# Minibinder design against a Pseudomonadota EthD domain-containing protein

Target, an EthD domain-containing protein: MAFKSIALLKKKPGLTRQQFIDYYENNHAPLIVRLTPGIKAYHRNFIDWNGAFEAADGSETNFDCVTEVWFEDRAAYDKAMAVLTSPDVAQAIADDEENVFDRSKTRMFVVDETKSPIG

Starting 90-residue minibinder: MREIKRLLRRLGFTREEREVLAIYLQGLRESESREARRIFRRAIRELRRARSKGEAKRVLRRALEELEREFPSDDEMESGINMLINRFLR

Backbone model:
């Protein structure tokens, strides 16, 4: 995969896990696809907390979904970010996010992805 | 959008810089916000008078900082402004 970014999204207080998944998949993800140029892949990983390793300090996590987005390269990512963070587009995204995320907990960053050979 | 890219080219911005910056500037030009459109018009006027890439960067940085002050509770805009400044306008 060429260029990868990750978002950590916390479910909006008051939603069930299924309501969160339904809204994200049926409303937010389509909006992002429509507004974002250059997406090569866009995956949402909804965390199954049943049996997950617990934090050693007993703290709760600040996210319920790990979202992955790929772009061809840094230039494509930069263009996409310029679109997504312009005033009108940013407001449209923020308005939709108020329906599905606790926006105070959102984290976004790019990564240097590496892989182990398996065999 | 072509006119914005030509202006940026005259001021010494690379192709990659022009493509990213022109997208953002076009978004300001077309914004429903009167303040964003006003900031755009001032920035373009100042860019037309700029005599160096360094001066143009300062014009754009000031415009983006003014924009951030106009929308102080918009985390997505703040993040985008910081990206543009750190990547292209330092």
């Amino acid at each position: 995969m060429a260029f990868k970014s990750i978002a950590l999204l916390k479910k909006k207080p008051g939603l069930t896990r299924q309501q969160f998944i339904d809204y994200y998949e049926n409303n937010h993800a389509p909006l992002i696809v429509r507004l974002t140029p250059g997406i090569k892949a866009y995956h949402r990983n909804f965390i199954d907390w049943n049996g997950a390793f617990e934090a050693a300090d007993g703290s709760e996590t600040n996210f319920d979904c790990v979202t992955e987005v790929w772009f061809e390269d840094r230039a494509a990512y930069d263009k996409a970010m310029a679109v997504l963070t312009s005033p009108d587009v940013a407001q449209a995204i923020a308005d939709d996010e108020e329906n599905v995320f606790d926006r105070s907990k959102t984290r976004m960053f790019v990564v240097d992805e590496t892989k182990s050979p398996i065999g | 959008m072509r006119e914005i890219k030509r202006l940026l080219r005259r001021l010494g911005f690379t192709r990659e810089e022009r493509e990213v910056l022109a997208i953002y500037l076009q978004g300001l030009r077309e914004s429903e916000s009167r303040e964003a459109r006003r900031i755009f018009r001032r920035a373009i006027r100042e860019l037309r008078r700029a005599r160096s890439k360094g001066e143009a960067k300062r014009v754009l940085r000031r415009a983006l900082e003014e924009l951030e002050r106009e929308f102080p509770s918009d985390d997505e805009m703040e993040s985008g402004i910081n990206m543009l400044i750190n990547r292209f306008l330092r």

All structures and binding outcomes here were computed, and none was measured in an assay.

## Trial 1: G80S

For the G80S variant, predicted affinity declined sharply from that of the starting design. Binder G80, in helix 5, had only grazed target T85, and the serine variant gave no reliable pose. Glycine lets a helix lie very close to its partner, so even a small side chain may have crowded this spot. The starting design remained the incumbent.

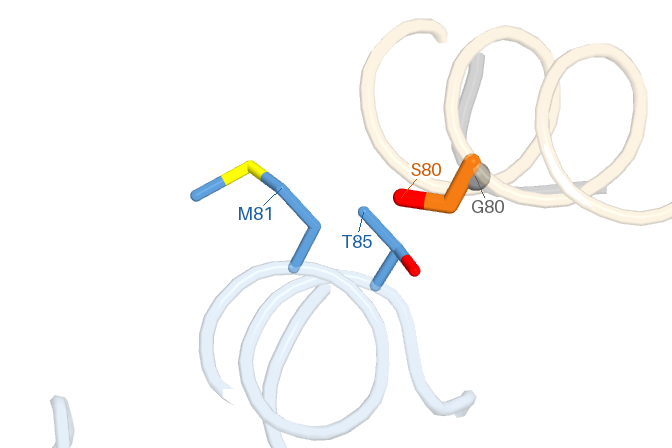
G80S laid onto the earlier design's pose, with the old side chain gray, the new one orange, and target M81 and T85 blue. In every panel, a dashed line is a polar contact in that particular model; only those that persist from model to model count as bonds in the text.

## Trial 2: E76M

E76M was expected to strengthen the complex greatly. In helix 5, the binder's glutamate had formed a salt bridge with target R103 but also sat near the like charge of target E97. Methionine instead packed against target L84 and M108, suggesting that this site suited a flexible, nonpolar side chain better than an acid.

Elsewhere, binder L67 and M77 gained packing on target T85, while binder Y24 lost its hydrogen bond to that residue's backbone. The variant became the incumbent.

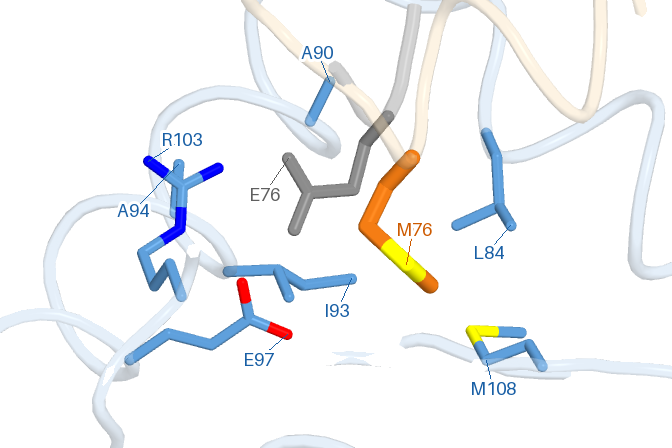
E76M among target L84, A90, I93, A94, E97, R103 and M108.

## Trial 3: E30Q/F71H/L84R

The E30Q/F71H/L84R variant was predicted to lose much of its affinity and was discarded. Binder E30 in helix 2 had brushed target D88, loop residue F71 had packed on target P87, and binder L84 in helix 5 had lightly touched target A82 and T85. No trustworthy pose emerged. Replacing hydrophobic side chains with polar or charged ones was a plausible cause, but no single mutation could be blamed.

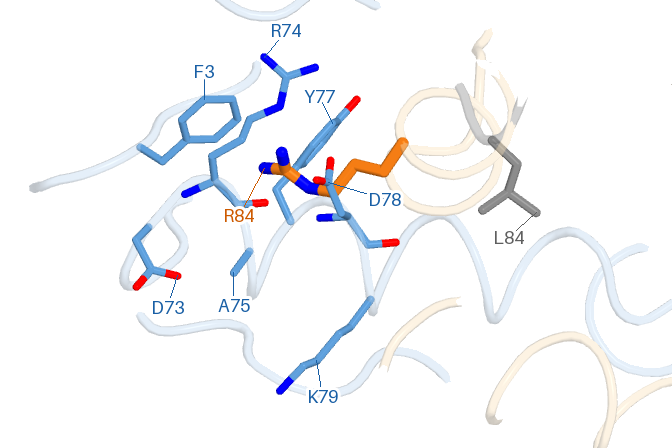
L84R laid onto the earlier design's pose, near target R74, Y77, D78 and K79.

## Trial 4: E32K/M77L

The E32K/M77L variant's modelled binding paralleled the incumbent's. At binder loop position 32, lysine removed a like-charge pairing with target D88, packed on it and kept the backbone hydrogen bond. In helix 5, leucine retained the methionine's packing on target T85 and A90 but not on P87. Binder M76 also reached target I93 and E97. These shifts brought no net benefit, and neither mutation was kept.

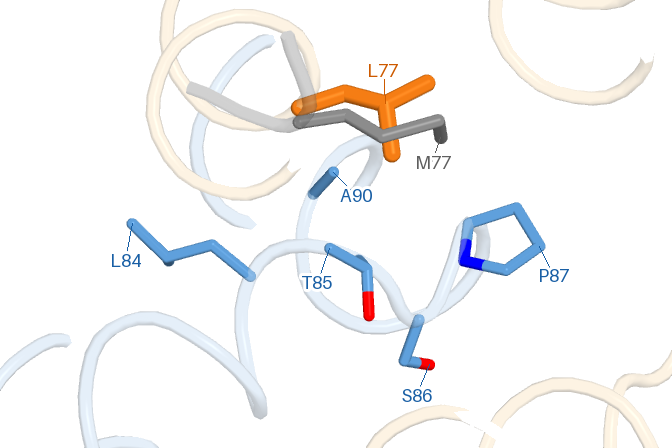
M77L beside target L84, T85, S86, P87 and A90.

## Trial 5: M77S/M83A

With M77S/M83A in place, the binder was predicted to underperform the incumbent badly. Both methionines lay in helix 5, M77 against target T85, P87 and A90, and M83 against target D78 and M81. The variant could not be placed with confidence and was dropped. Serine and alanine were probably too short to preserve that packing, although their effects were not separated.

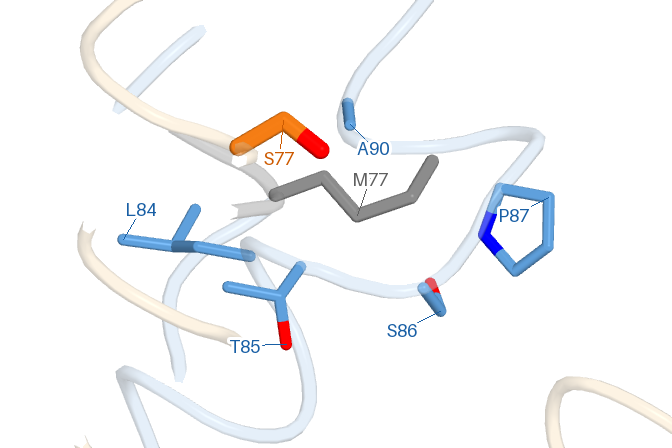
M77S with target L84, T85, S86, P87 and A90.

## Trial 6: I23G/Y24L/S33Y

For the I23G/Y24L/S33Y variant, computed affinity declined. Binder I23 in helix 2 had packed on target K79, A82 and V83, whereas glycine made no lasting contact. L24, like the tyrosine before it, only skimmed target A82 and T85. In the following loop, Y33 turned the serine's faint contact with target D88 into packing on P87 and D88.

Losing the isoleucine, and putting flexible glycine into a helix, may have outweighed that added contact. The set was not kept.

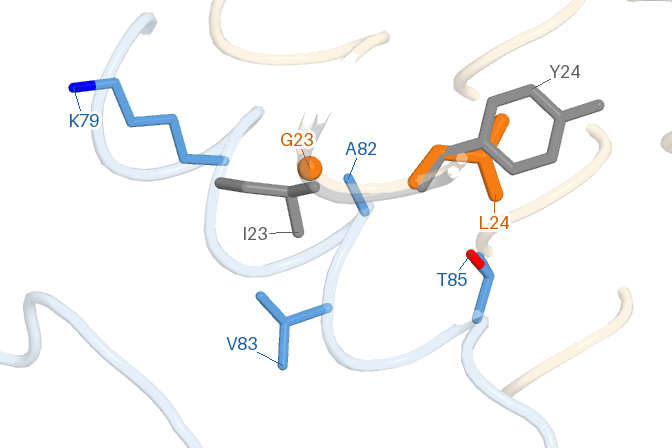
I23G and Y24L facing target K79, A82, V83 and T85.

## Trial 7: E32K

E32K alone was expected to leave the strength of the complex unchanged. Lysine again kept the backbone hydrogen bond to target D88 and packed against it, without forming a salt bridge. The glutamate's like charge therefore seemed to cost little, perhaps because water screened it in this loop. The incumbent stayed.

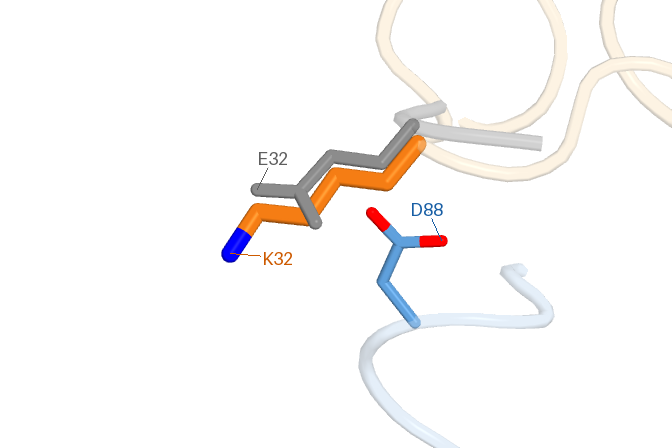
E32K next to target D88.

## Trial 8: Y24A

The Y24A variant was predicted to lose a great deal of affinity and was rejected. The binder's tyrosine had made only marginal contact with target A82 and T85, and alanine still grazed A82, so the local change explained little. Farther away, binder L67 and I81 lost their packing on target T85, and binder R87 lost its packing on target D78. The effect may have been an indirect one on how this incumbent sat.

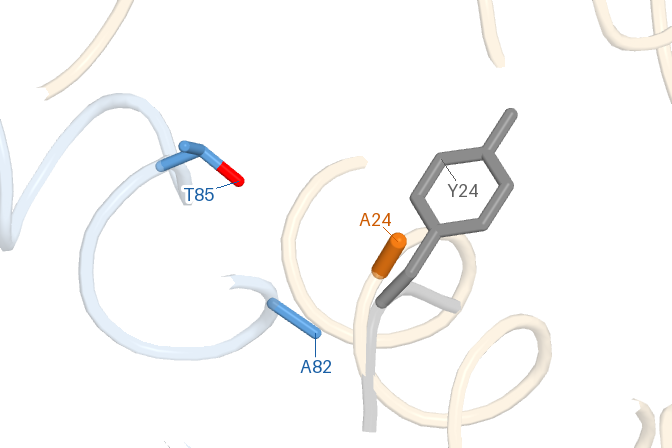
Y24A opposite target A82 and T85.

## Trial 9: E30Y

The E30Y variant's predicted binding was on a par with the incumbent's. Glutamate and tyrosine alike merely brushed target D88 from binder helix 2. The position apparently lay too far out for an aromatic ring to find useful packing, and the mutation was not carried forward.

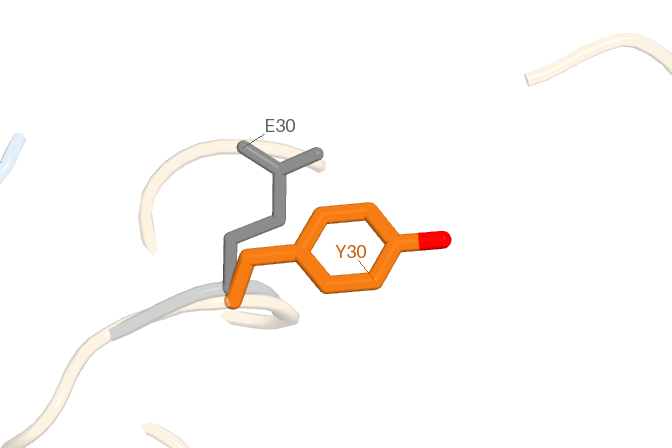
E30Y, with no target residue close enough to be drawn.

## Trial 10: F71V

With F71V in place, the binder underperformed the incumbent in the prediction. The loop phenylalanine had rested on target P87, a favorable pairing of aromatic and proline rings, while the shorter valine made no stable contact. Binder Y24 regained contacts with target A82 and T85, but binder M76 lost target L84, and binder L67 and M77 lost their packing on T85. F71 probably helped seat this region, and it was retained.

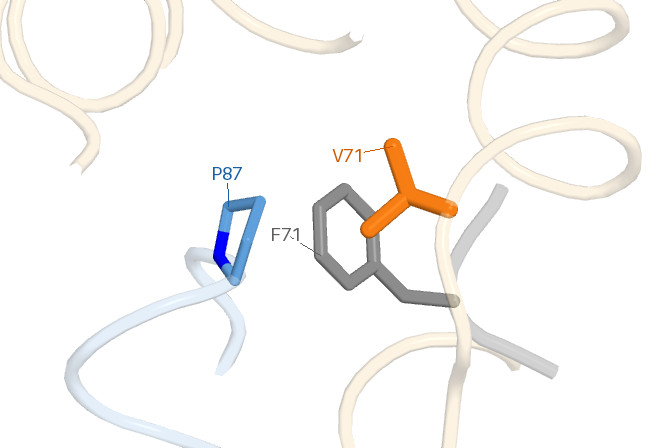
F71V near target P87.

## Trial 11: D74L/M77L/M83Y

For the D74L/M77L/M83Y variant, predicted affinity improved. At binder loop position 74, leucine kept the aspartate's packing on target A90 and extended it to Q91. Binder L77 packed only on target T85, giving up P87 and A90. Binder Y83 kept the methionine's contacts with target D78 and M81, added packing on target Y77 and hydrogen-bonded to D78. Binder E19 lost its salt bridge with target K79.

M77L had belonged to a neutral pair in trial 4, so broader packing at 74 or 83 was the likelier source of the gain, though neither was isolated. All three mutations entered the new incumbent.

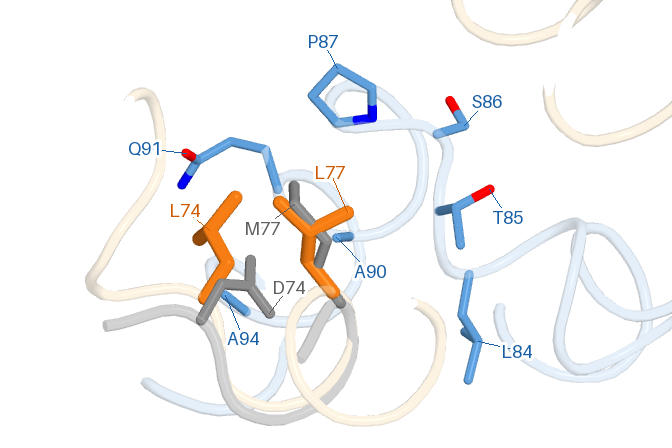
M77L and D74L against target T85, P87, A90 and Q91.

## Trial 12: D75N/L84Y/F88Y

D75N/L84Y/F88Y, all in binder helix 5, was expected to weaken the complex severely. N75 lost the aspartate's slight contact with target R103. Y84 kept the leucine's packing on target A82 but not on T85. Y88 still packed on target D78 and added a hydrogen bond to it.

Binder L64, L74 and M76 also lost packing, on target T85, Q91 and L84 respectively. A bulky ring at binder position 84 may have shifted the helix, but that remained an inference. The set was discarded.

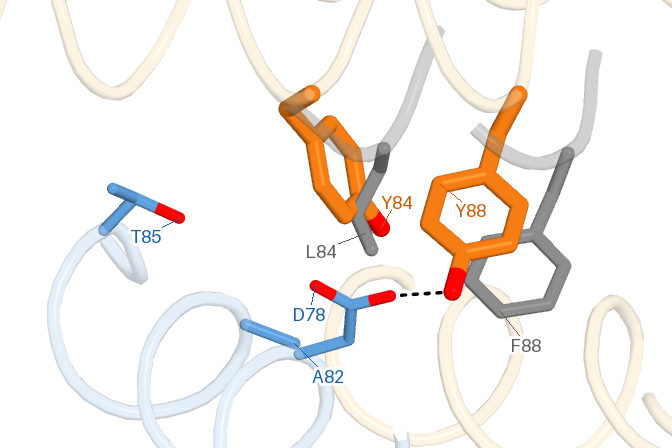
L84Y and F88Y with target D78, A82 and T85.

## Trial 13: Y24A

On the incumbent from trial 11, the Y24A variant was predicted to keep its affinity. Alanine grazed target A82 and T85 much as tyrosine had. Binder A36 gained packing on target P87 and binder I81 on T85, while binder L64 lost T85.

The same mutation had been very costly in trial 8. Perhaps the revised helix 5 and its preceding loop made the pose less dependent on Y24. The incumbent was unchanged.

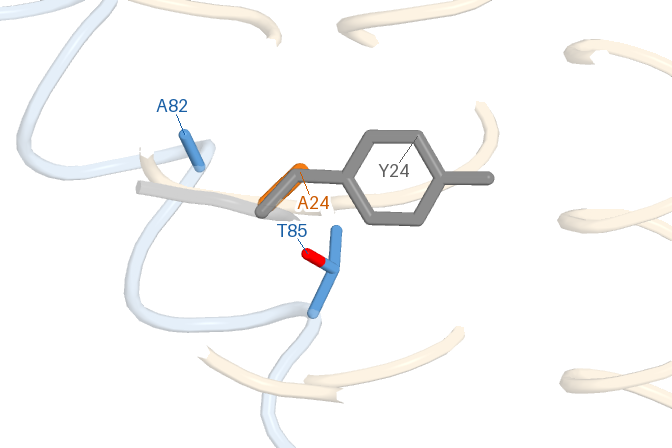
Y24A beside target A82 and T85.

## Trial 14: Y24F/Y83F

The Y24F/Y83F variant's computed binding paralleled the incumbent's. Binder F24 packed on target T85, which the tyrosine had only skimmed. Binder F83 lost the hydrogen bond to target D78 but still packed on Y77, D78 and M81, and the salt bridge from binder E19 to target K79 returned. The ring at 83 seemed to matter more than its hydroxyl, although the other changes could have masked a loss. Neither mutation was kept.

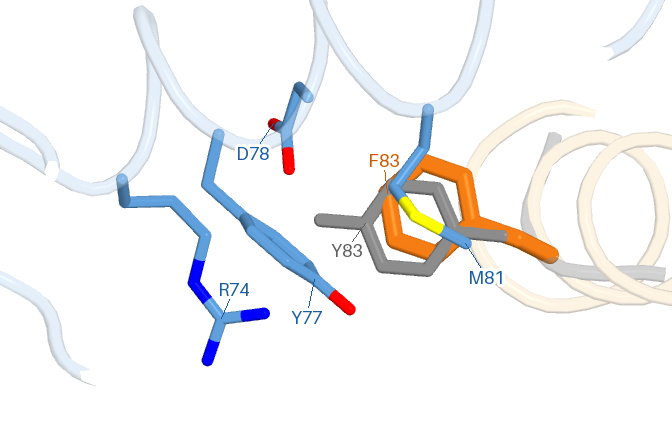
Y83F against target R74, Y77, D78 and M81.

## Trial 15: E32K

With E32K in place, the binder was predicted to match the incumbent. As before, lysine removed the like charge near target D88, packed on it and preserved the backbone hydrogen bond. That bond needed no particular side chain, which may explain the tolerance for either charge. Binder E32 stayed.

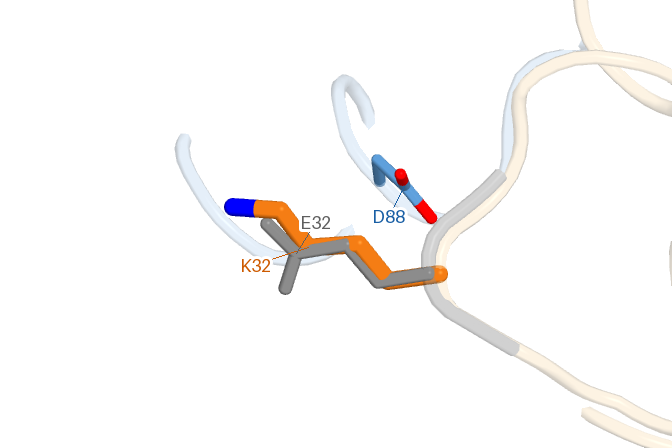
E32K alongside target D88.

## Trial 16: S73N/D75L

For the S73N/D75L variant, modelled affinity improved. Both original binder residues had made only glancing contact with target R103. Loop residue N73 now made a backbone hydrogen bond to R103, while L75 in helix 5 packed on target R103 and T106. Binder M76 also gained target I93.

Arginine has a nonpolar stretch beneath its charged tip, which may have suited leucine better than the aspartate or asparagine tried here. The two mutations shared the credit and formed the new incumbent.

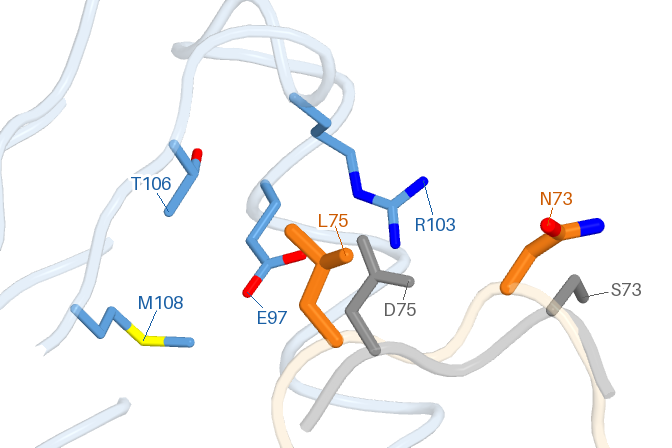
D75L and S73N near target E97, R103, T106 and M108.

## Trial 17: V20I/I23K/S79T

V20I/I23K/S79T was expected to leave the complex about as strong as before. In binder helix 2, I20 added target K79 to the valine's packing on D78. K23 lost K79 but still packed on target A82 and V83, presumably through its long aliphatic stem. In helix 5, T79 only brushed target M81 and M108, as serine had. The set was not adopted.

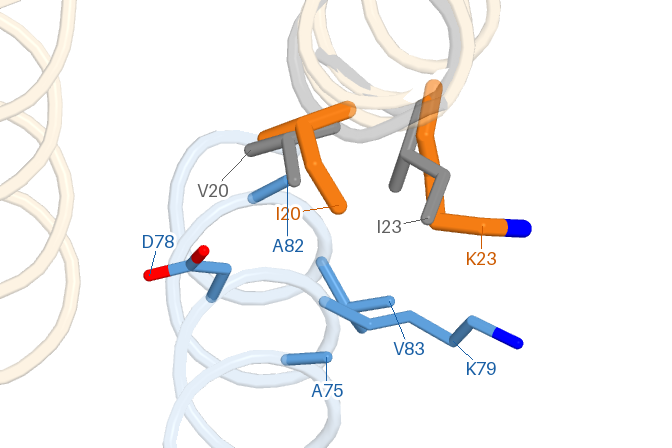
I23K and V20I facing target A75, D78, K79, A82 and V83.

## Final design

The best design came from trial 16 and carried S73N/D74L/D75L/E76M/M77L/M83Y. It had a confidently modelled interface and was predicted to bind far better than the starting design.

Final sequence: MREIKRLLRRLGFTREEREVLAIYLQGLRESESREARRIFRRAIRELRRARSKGEAKRVLRRALEELEREFPNLLMLESGINYLINRFLR

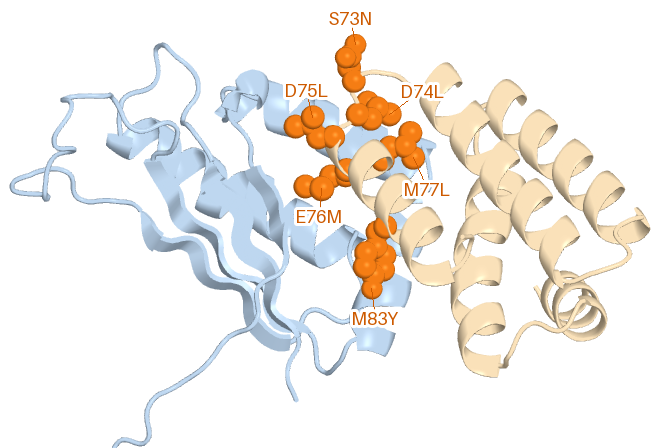
The final complex, with the target pale blue, the binder pale orange and the side chains that differ from the start as orange spheres.

## What the target wants from a binder

The predictions favored hydrophobic side chains in place of the acidic run at binder positions 74 to 76. The clearest case was M76, against target L84, I93 and M108. L74 covered target A90 and Q91, and L75 lay on target R103 and T106, beside a backbone hydrogen bond from binder N73 to R103.

Along the rest of helix 5, the favored designs had leucine or methionine at 77 against target T85, glycine at 80, an aromatic ring at 83 over target Y77, D78 and M81, and leucine at 84 on target A82 and T85. Binder R87 and F88 held target D78 through a salt bridge and packing. Elsewhere, the models favored phenylalanine at binder 71 on target P87 and a side chain at binder 23 large enough to reach target A82 and V83.

The predictions argued against serine at 80 and valine at 71. They also disfavored combinations that shortened 77 and 83, stripped the side chain from 23, or put arginine or tyrosine at 84. The substitutions tested alone at binder 30 and 32 made little difference, and the value of Y24 depended on the rest of the design.